Biochemist: The target is the FeS cluster biogenesis domain-containing protein from Abiotrophia.

Target sequence: MNFEFTNQAIDFIQQALSQADSKSYRILMDYVDGNSPYNEDPVGCHCNVMGKYRLLLVADNDPEVPFKLYSSKFETNFQPVYLNPLYDMMFDHQHKIGFDPAYPALTLSSDAGQITPKLPLIVALPNS

Starting binder: SRDYRRIGREIVRGLIEKVRRGADIADLLERFRNIMSRAAEVYGISNVEELMEELLRILLDSFDEEKRRQIIEAAENNPKLREIAEILRRVQ

Predicted complex (target, then binder):
């Protein structure tokens, strides 16, 4: 399983990071369940599969994050992506994290097609 | 424990969708076995075989007899899937 970021996606993420006060962070590719941190949606109600994918920027030592669950690490052309291996079946072999300037928003696609046209970016880092 | 069954049902929905797309069934069943083994370790599931049986029953119920035979044959023809093949024979 692989993830690649487009240059526009990297620029968008780096702009979000420039507003944060953290030198040390992780990127989580989250498939939302009851253990997902920083989730304000109602428990157990996800009517749209596309709406279950999120990208989280978290501090490496964030006590709100169950890091033991996000135990799969994938090196990328930008920063490593961590995910919960229980949801391996919800991903494909090759992934692209892109950017759509019309929204603006990140996108997620794979070798099997588009996964979601809008990939939420959740920045759970303290402000500078 | 209730979260494990809901997570398992989401996993099998992904499996069903990939089988419908024509992905390699033996590869998918190997991934499913590995996921279930991991789940047993992470969540302390005492009888993961019972959960696998429930989920594989849902898988077979989602397809017609021809596809069910293809799924069972893919498991039976792969030595790494002996456990999966035994479960599939019980639930068909």
């Amino acid at each position: 399983m692989n993830f690649e970021f487009t240059n526009q996606a990297i620029d968008f993420i780096q702009q979000a990071l420039s507003q944060a006060d953290s030198k040390s962070y992780r990127i989580l590719m989250d498939y939302v369940d009851g253990n997902s941190p920083y989730n304000e949606d109602p428990v157990g109600c996800h009517c749209n599969v596309m709406g279950k994918y999120r990208l989280l920027l978290v501090a490496d030592n964030d006590p709100e994050v169950p890091f033991k669950l996000y135990s799969s690490k994938f090196e990328t052309n930008f920063q490593p992506v961590y995910l919960n291996p229980l949801y391996d079946m919800m991903f494909d072999h090759q992934h692209k994290i892109g950017f759509d300037p019309a929204y603006p928003a990140l996108t997620l696609s794979s070798d099997a097609g588009q996964i979601t046209p809008k990939l939420p970016l959740i920045v759970a880092l303290p402000n500078s | 424990s209730r979260d494990y069954r809901r997570i398992g049902r989401e996993i099998v929905r992904g499996l069903i969708e990939k089988v419908r797309r024509g992905a390699d069934i033996a590869d998918l069943l190997e991934r499913f076995r590995n996921i279930m083994s991991r789940a047993a370790e992470v969540y302390g599931i005492s009888n993961v075989e019972e959960l696998m049986e429930e989920l594989l029953r849902i898988l077979l119920d989602s397809f017609d007899e021809e596809k069910r035979r293809q799924i069972i044959e893919a498991a039976e023809n792969n030595p790494k899937l002996r456990e999966i093949a035994e479960i599939l024979r019980r639930v068909q």

Structural biologist: All structures and effects on binding here are computed, not measured.

Biochemist: The first step changes the binder's I to N at position 7, L to F at 15, R to Y at 21 and L to M at 28. Originally, I7 touches target Y87, R21 pairs with target D92, and L15 and, faintly, L28 meet target M89. How does that look for binding?

Structural biologist: Poor; predicted binding deteriorates sharply. N7 touches target L86 and hydrogen-bonds to Y87, while F15 and M28 meet target M89. Y21 loses the salt bridge, which may contribute.

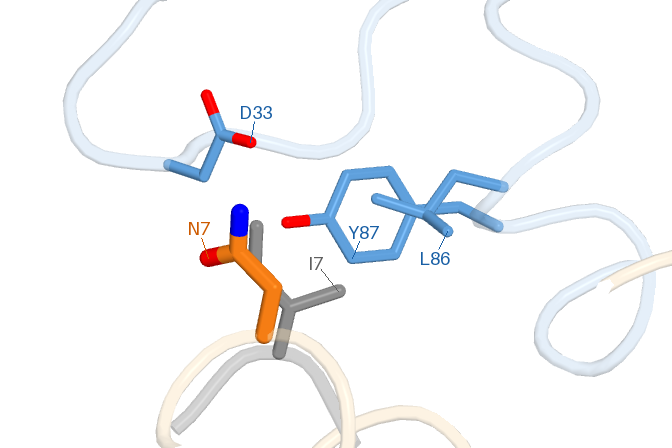
I to N at position 7 (old side chain gray, new orange), with target D33, L86 and Y87 (blue). In every panel, a dashed line is a polar contact in that particular model; the discussion ignores those that don't recur across predictions.

Biochemist: What happens with I to K at position 7, R to A at 21, R to K at 31 and I to V at 35? R31 grips the target's D88 and backbone; I35 contacts its L86, D88 and M89.

Structural biologist: Binding probably deteriorates greatly. No reliable complex emerges, so contacts cannot explain why.

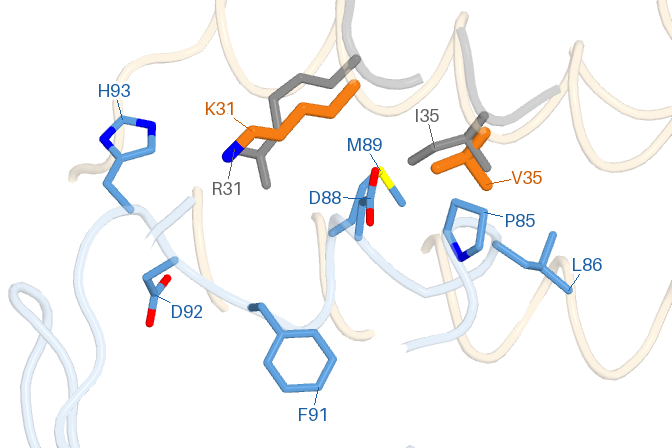
R to K at position 31 and I to V at 35, with target L86, D88 and M89.

Biochemist: Take I to L at position 7, L to A at 28, I to T at 35 and R to Y at 38. R38 hydrogen-bonds to target S71 and touches P85. Does this weaken binding?

Structural biologist: No, it strengthens predicted binding, making this the incumbent, the design we build on. L7 spans target L86 and Y87, T35 touches L86, and Y38 covers P85 and L86. Better coverage of this hydrophobic loop may help, though no substitution is isolated.

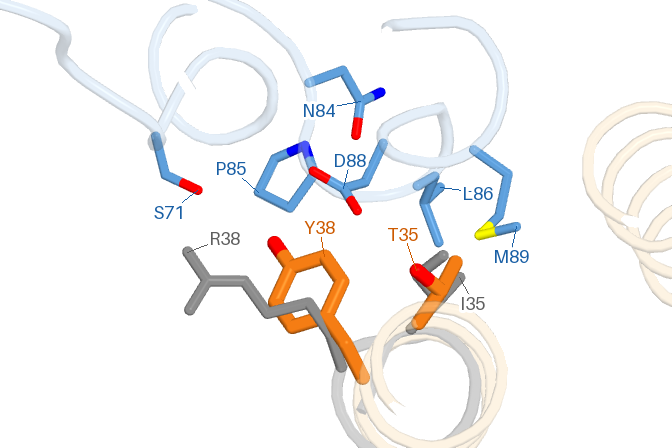
I to T at position 35 and R to Y at 38, with target S71, P85 and L86.

Biochemist: Binder E10 contacts target Y31, K52 and M90; R31 bonds to the backbone of target D88, F91 and D92. Is E to N at position 10 with R to N at 31 worse than the incumbent?

Structural biologist: Yes, far worse in the prediction, with no dependable placement. Asparagine probably cannot reproduce arginine's long, charged reach.

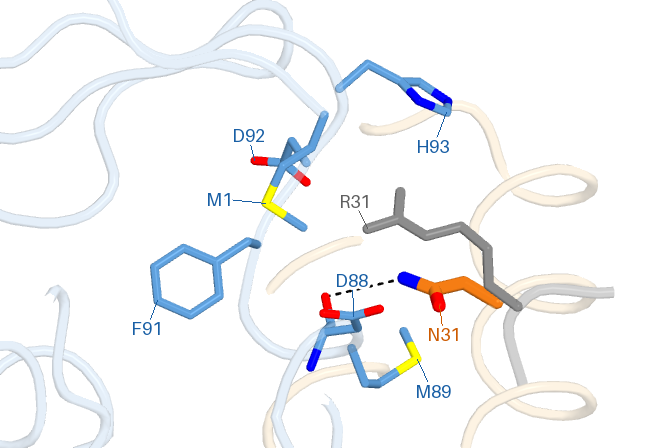
R to N at position 31, with target D88, F91 and D92.

Biochemist: My colleague expects poorer binding from L to F at position 7, R to F at 21, D to N at 27 and A to T at 39. D27 hydrogen-bonds to target H93; A39 grazes target L86. Do you agree?

Structural biologist: Yes, predicted binding falls steeply. The complex is uncertain, but losing R21's charge may matter.

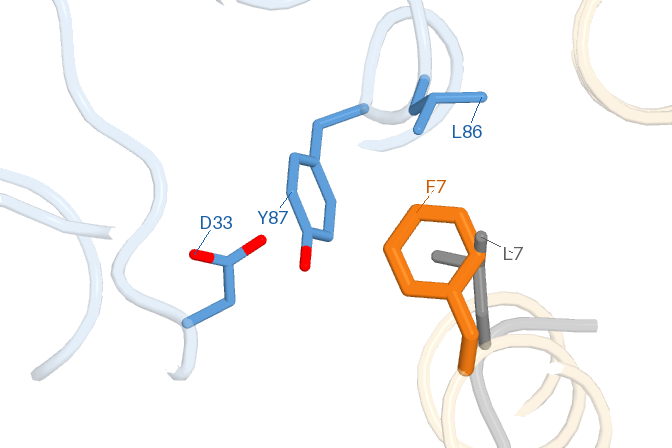
L to F at position 7, with target D33, L86 and Y87.

Biochemist: How about G to I at position 14, which skims target M89 and M90, with R to Q at 31?

Structural biologist: Poor; computed binding is far weaker. I14 meets both methionines, but Q31 loses the salt bridge and the bonds to target F91 and D92, while binder E10 leaves target Y31 and K52. Added packing apparently cannot compensate.

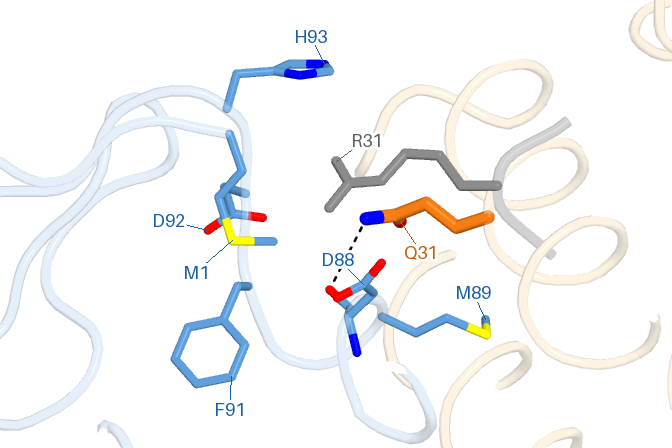
R to Q at position 31, with target D88, F91 and D92.

Biochemist: What happens with I to T at position 11 and R to Q at 13? I11 rests against target M89; R13 brushes target V49.

Structural biologist: Binding probably deteriorates. T11 still touches M89, but binder F32 loses that contact and T35 leaves target L86. A smaller, polar residue may loosen the hydrophobic cluster.

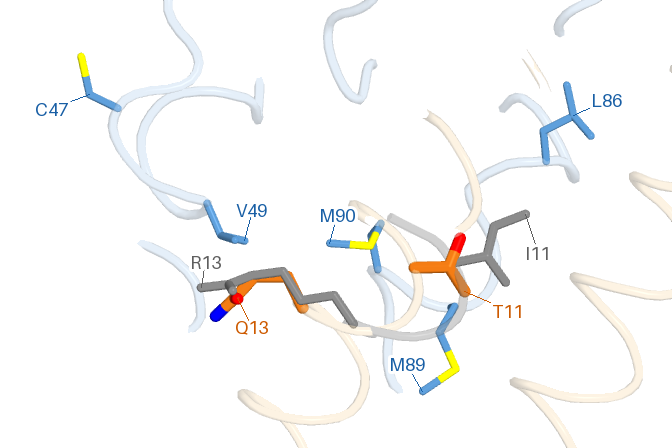
I to T at position 11 and R to Q at 13, with target V49 and M89.

Biochemist: Consider E to Q at position 10, R to E at both 13 and 31, and F to M at 32, which touches target M89. Does that weaken binding?

Structural biologist: Yes, severely, by prediction, leaving no credible arrangement. E31 might repel target D88.

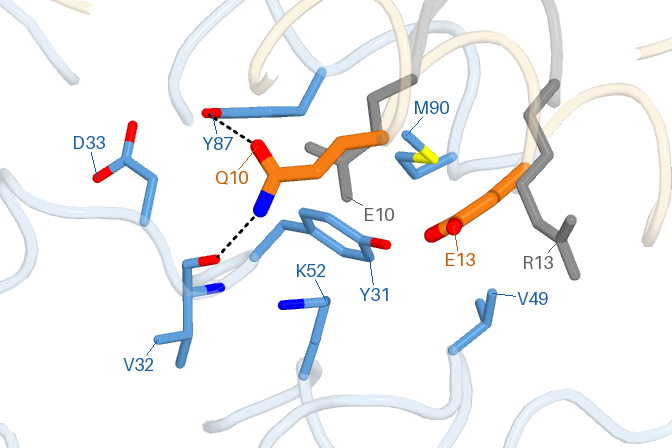
E to Q at position 10 and R to E at 13, with target Y31, V49 and K52.

Biochemist: Is E to I at position 10 with A to G at 28, which grazes target M89, worse than the incumbent?

Structural biologist: Yes, modelled binding is far worse. I10 trades target Y31 and K52 for Y87, keeping M90; G28 still grazes M89. Contacts leave the cause unclear, though glycine may destabilize the second helix.

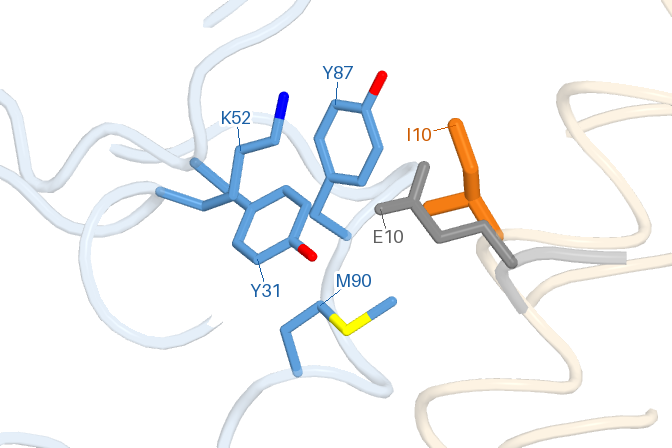
E to I at position 10, with target Y31, K52, Y87 and M90.

Biochemist: My colleague expects weaker binding from L to F at position 7, against target L86 and Y87, with L to W at 15, against target M89. Is that so?

Structural biologist: No, predicted binding is comparable, and the incumbent stays. Both rings keep those partners, suggesting room for larger hydrophobic residues.

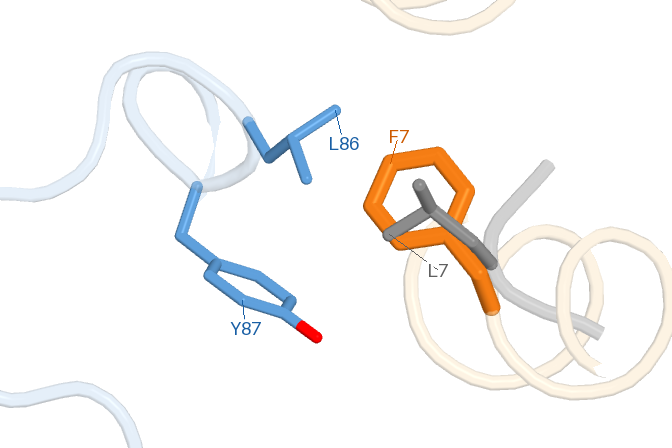
L to F at position 7, with target L86 and Y87.

Biochemist: How does E to I at position 10 look with Y to F at 38, which covers target P85 and L86?

Structural biologist: Unremarkable; expected binding is about level, so neither is kept. I10 touches target Y87, and F38 retains both partners, suggesting the hydroxyl is dispensable. This casts suspicion on G28 in the earlier pairing.

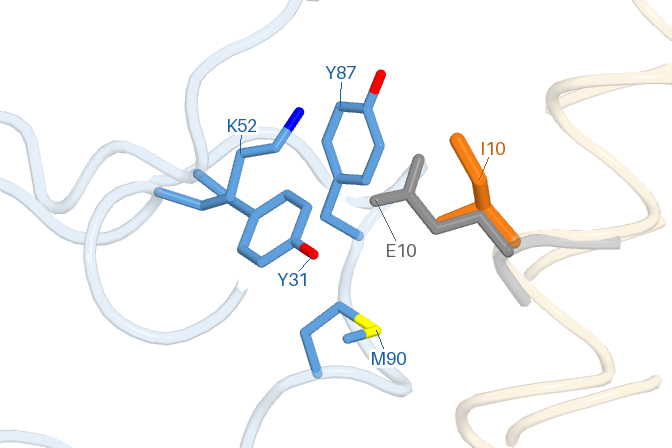
E to I at position 10, with target Y31, K52, Y87 and M90.

Biochemist: What happens with I to K at position 11, K to M at 18, R to L at 21 and F to R at 32? K18 contacts the target's M89, F91 backbone and D92.

Structural biologist: Binding probably drops greatly, and no trustworthy complex appears. Plausibly, charges suit M89 poorly, while D92 loses both its positive partners.

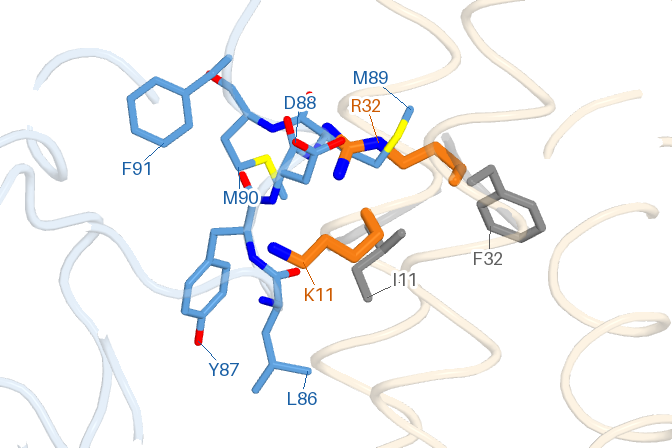
I to K at position 11 and F to R at 32, overlaid on the incumbent's pose, with target L86, M89 and M90.

Biochemist: Do E to V at position 10, L to F at 15, Y to S at 38 and A to F at 39 weaken binding? Y38 and A39 border target L86.

Structural biologist: Yes, drastically in the prediction, with the binder's placement unresolved. Serine may leave L86 uncovered, or F39 may crowd it.

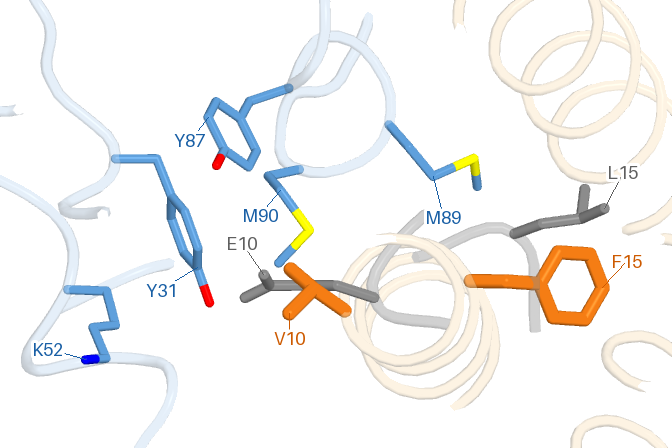
E to V at position 10 and L to F at 15, with target Y87, M89 and M90.

Biochemist: Is G to Y at position 14 with A to F at 39 worse than the incumbent? Both originals only skim the target.

Structural biologist: Yes, computed binding is far worse. No convincing complex forms, perhaps because these sites lack room for rings.

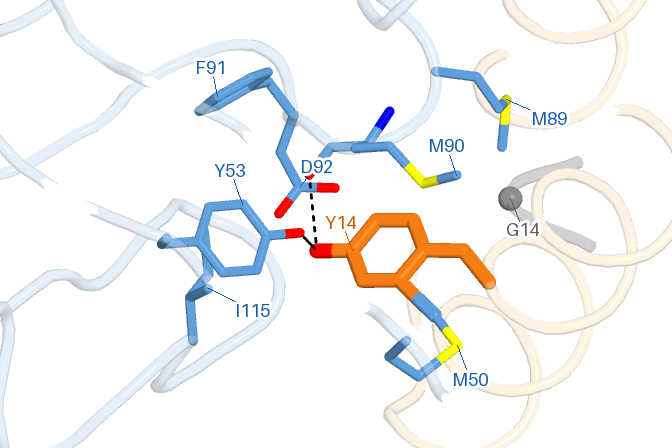
G to Y at position 14, with target M89 and M90.

Biochemist: Next come L to R at position 7, I to P at 11, R to K at 13 and R to N at 31, replacing partners of target L86 through M89. Is binding poorer, as my colleague thinks?

Structural biologist: Yes, much poorer, as modelled. R7 makes no lasting contact, P11 hardly reaches target M89, and N31 touches it without arginine's bonds. Proline may also distort the first helix.

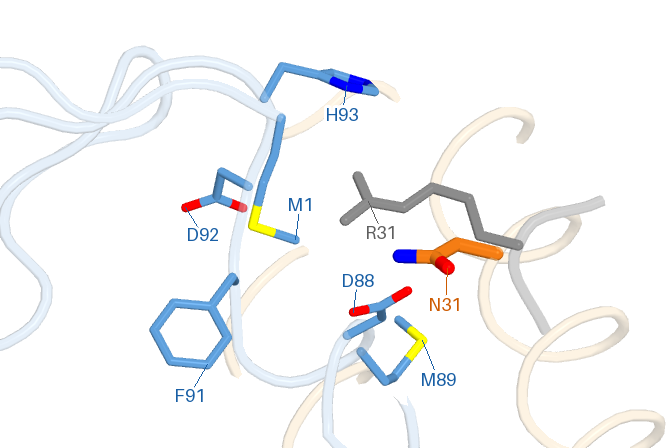
R to N at position 31, with target D88, M89 and D92.

Biochemist: How does R to E at position 2 look with E to L at 10? R2 has no stable target partner; E10 hydrogen-bonds to target Y31 and pairs with K52.

Structural biologist: Promising: predicted binding improves, and this becomes the incumbent. L10 lies against target Y87 and M90, while E2 stays unengaged. Hydrophobic packing plausibly outweighs the lost polar bonds, though position 2 could contribute.

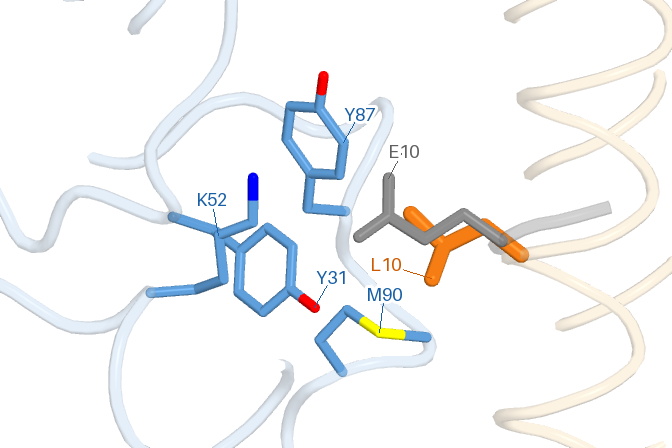
E to L at position 10, with target Y31, K52, Y87 and M90.

Biochemist: What happens with K to I at position 18, which pairs with target D92, and A to I at 28, beside target M89?

Structural biologist: Binding probably deteriorates sharply, with no reliable docking. Isoleucine cannot supply lysine's polar bonds, a possible cause.

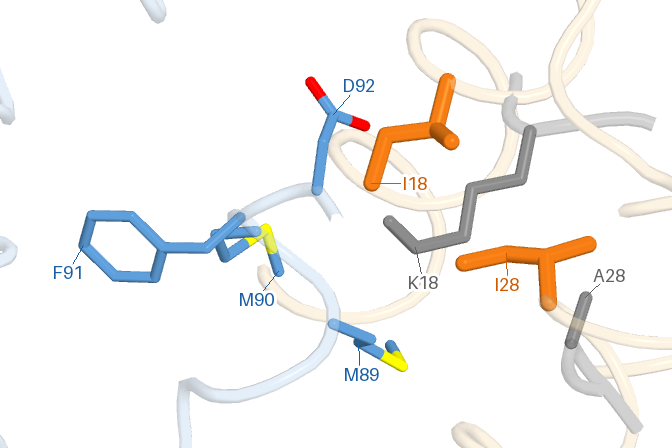
K to I at position 18 and A to I at 28, with target M89, F91 and D92.

Biochemist: Which design is best overall?

Structural biologist: The incumbent, carrying E2, L7, L10, A28, T35 and Y38, is predicted to bind far better than the start, with a confidently modelled interface.

Its sequence: SEDYRRLGRLIVRGLIEKVRRGADIADALERFRNTMSYAAEVYGISNVEELMEELLRILLDSFDEEKRRQIIEAAENNPKLREIAEILRRVQ

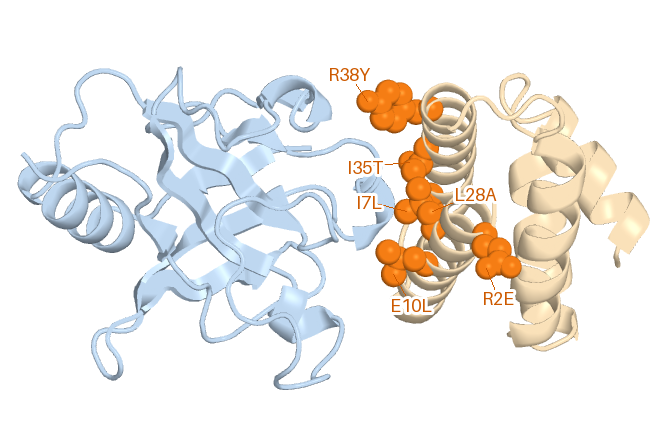
The final complex, with target pale blue, binder pale orange and side chains differing from the start as orange spheres.

Biochemist: What does this target want from a binder?

Structural biologist: The predictions favor hydrophobic cover for the target's P85, L86, Y87, M89 and M90. The binder supplies leucines at 7 and 10, nonpolar side chains at 11, 15 and 32 around M89, and T35 and a ring at 38 over L86. Alongside, they favor long, positive side chains: binder K18 and R21 for target D92, and R31 for target D88 and the nearby backbone. Binder D27 adds a hydrogen bond to target H93.

They disfavor replacing those positive residues, polarity or proline at 11, bulk at 14 or 39, and possibly glycine at 28. Each warning is an inference, since the substitutions always come in groups.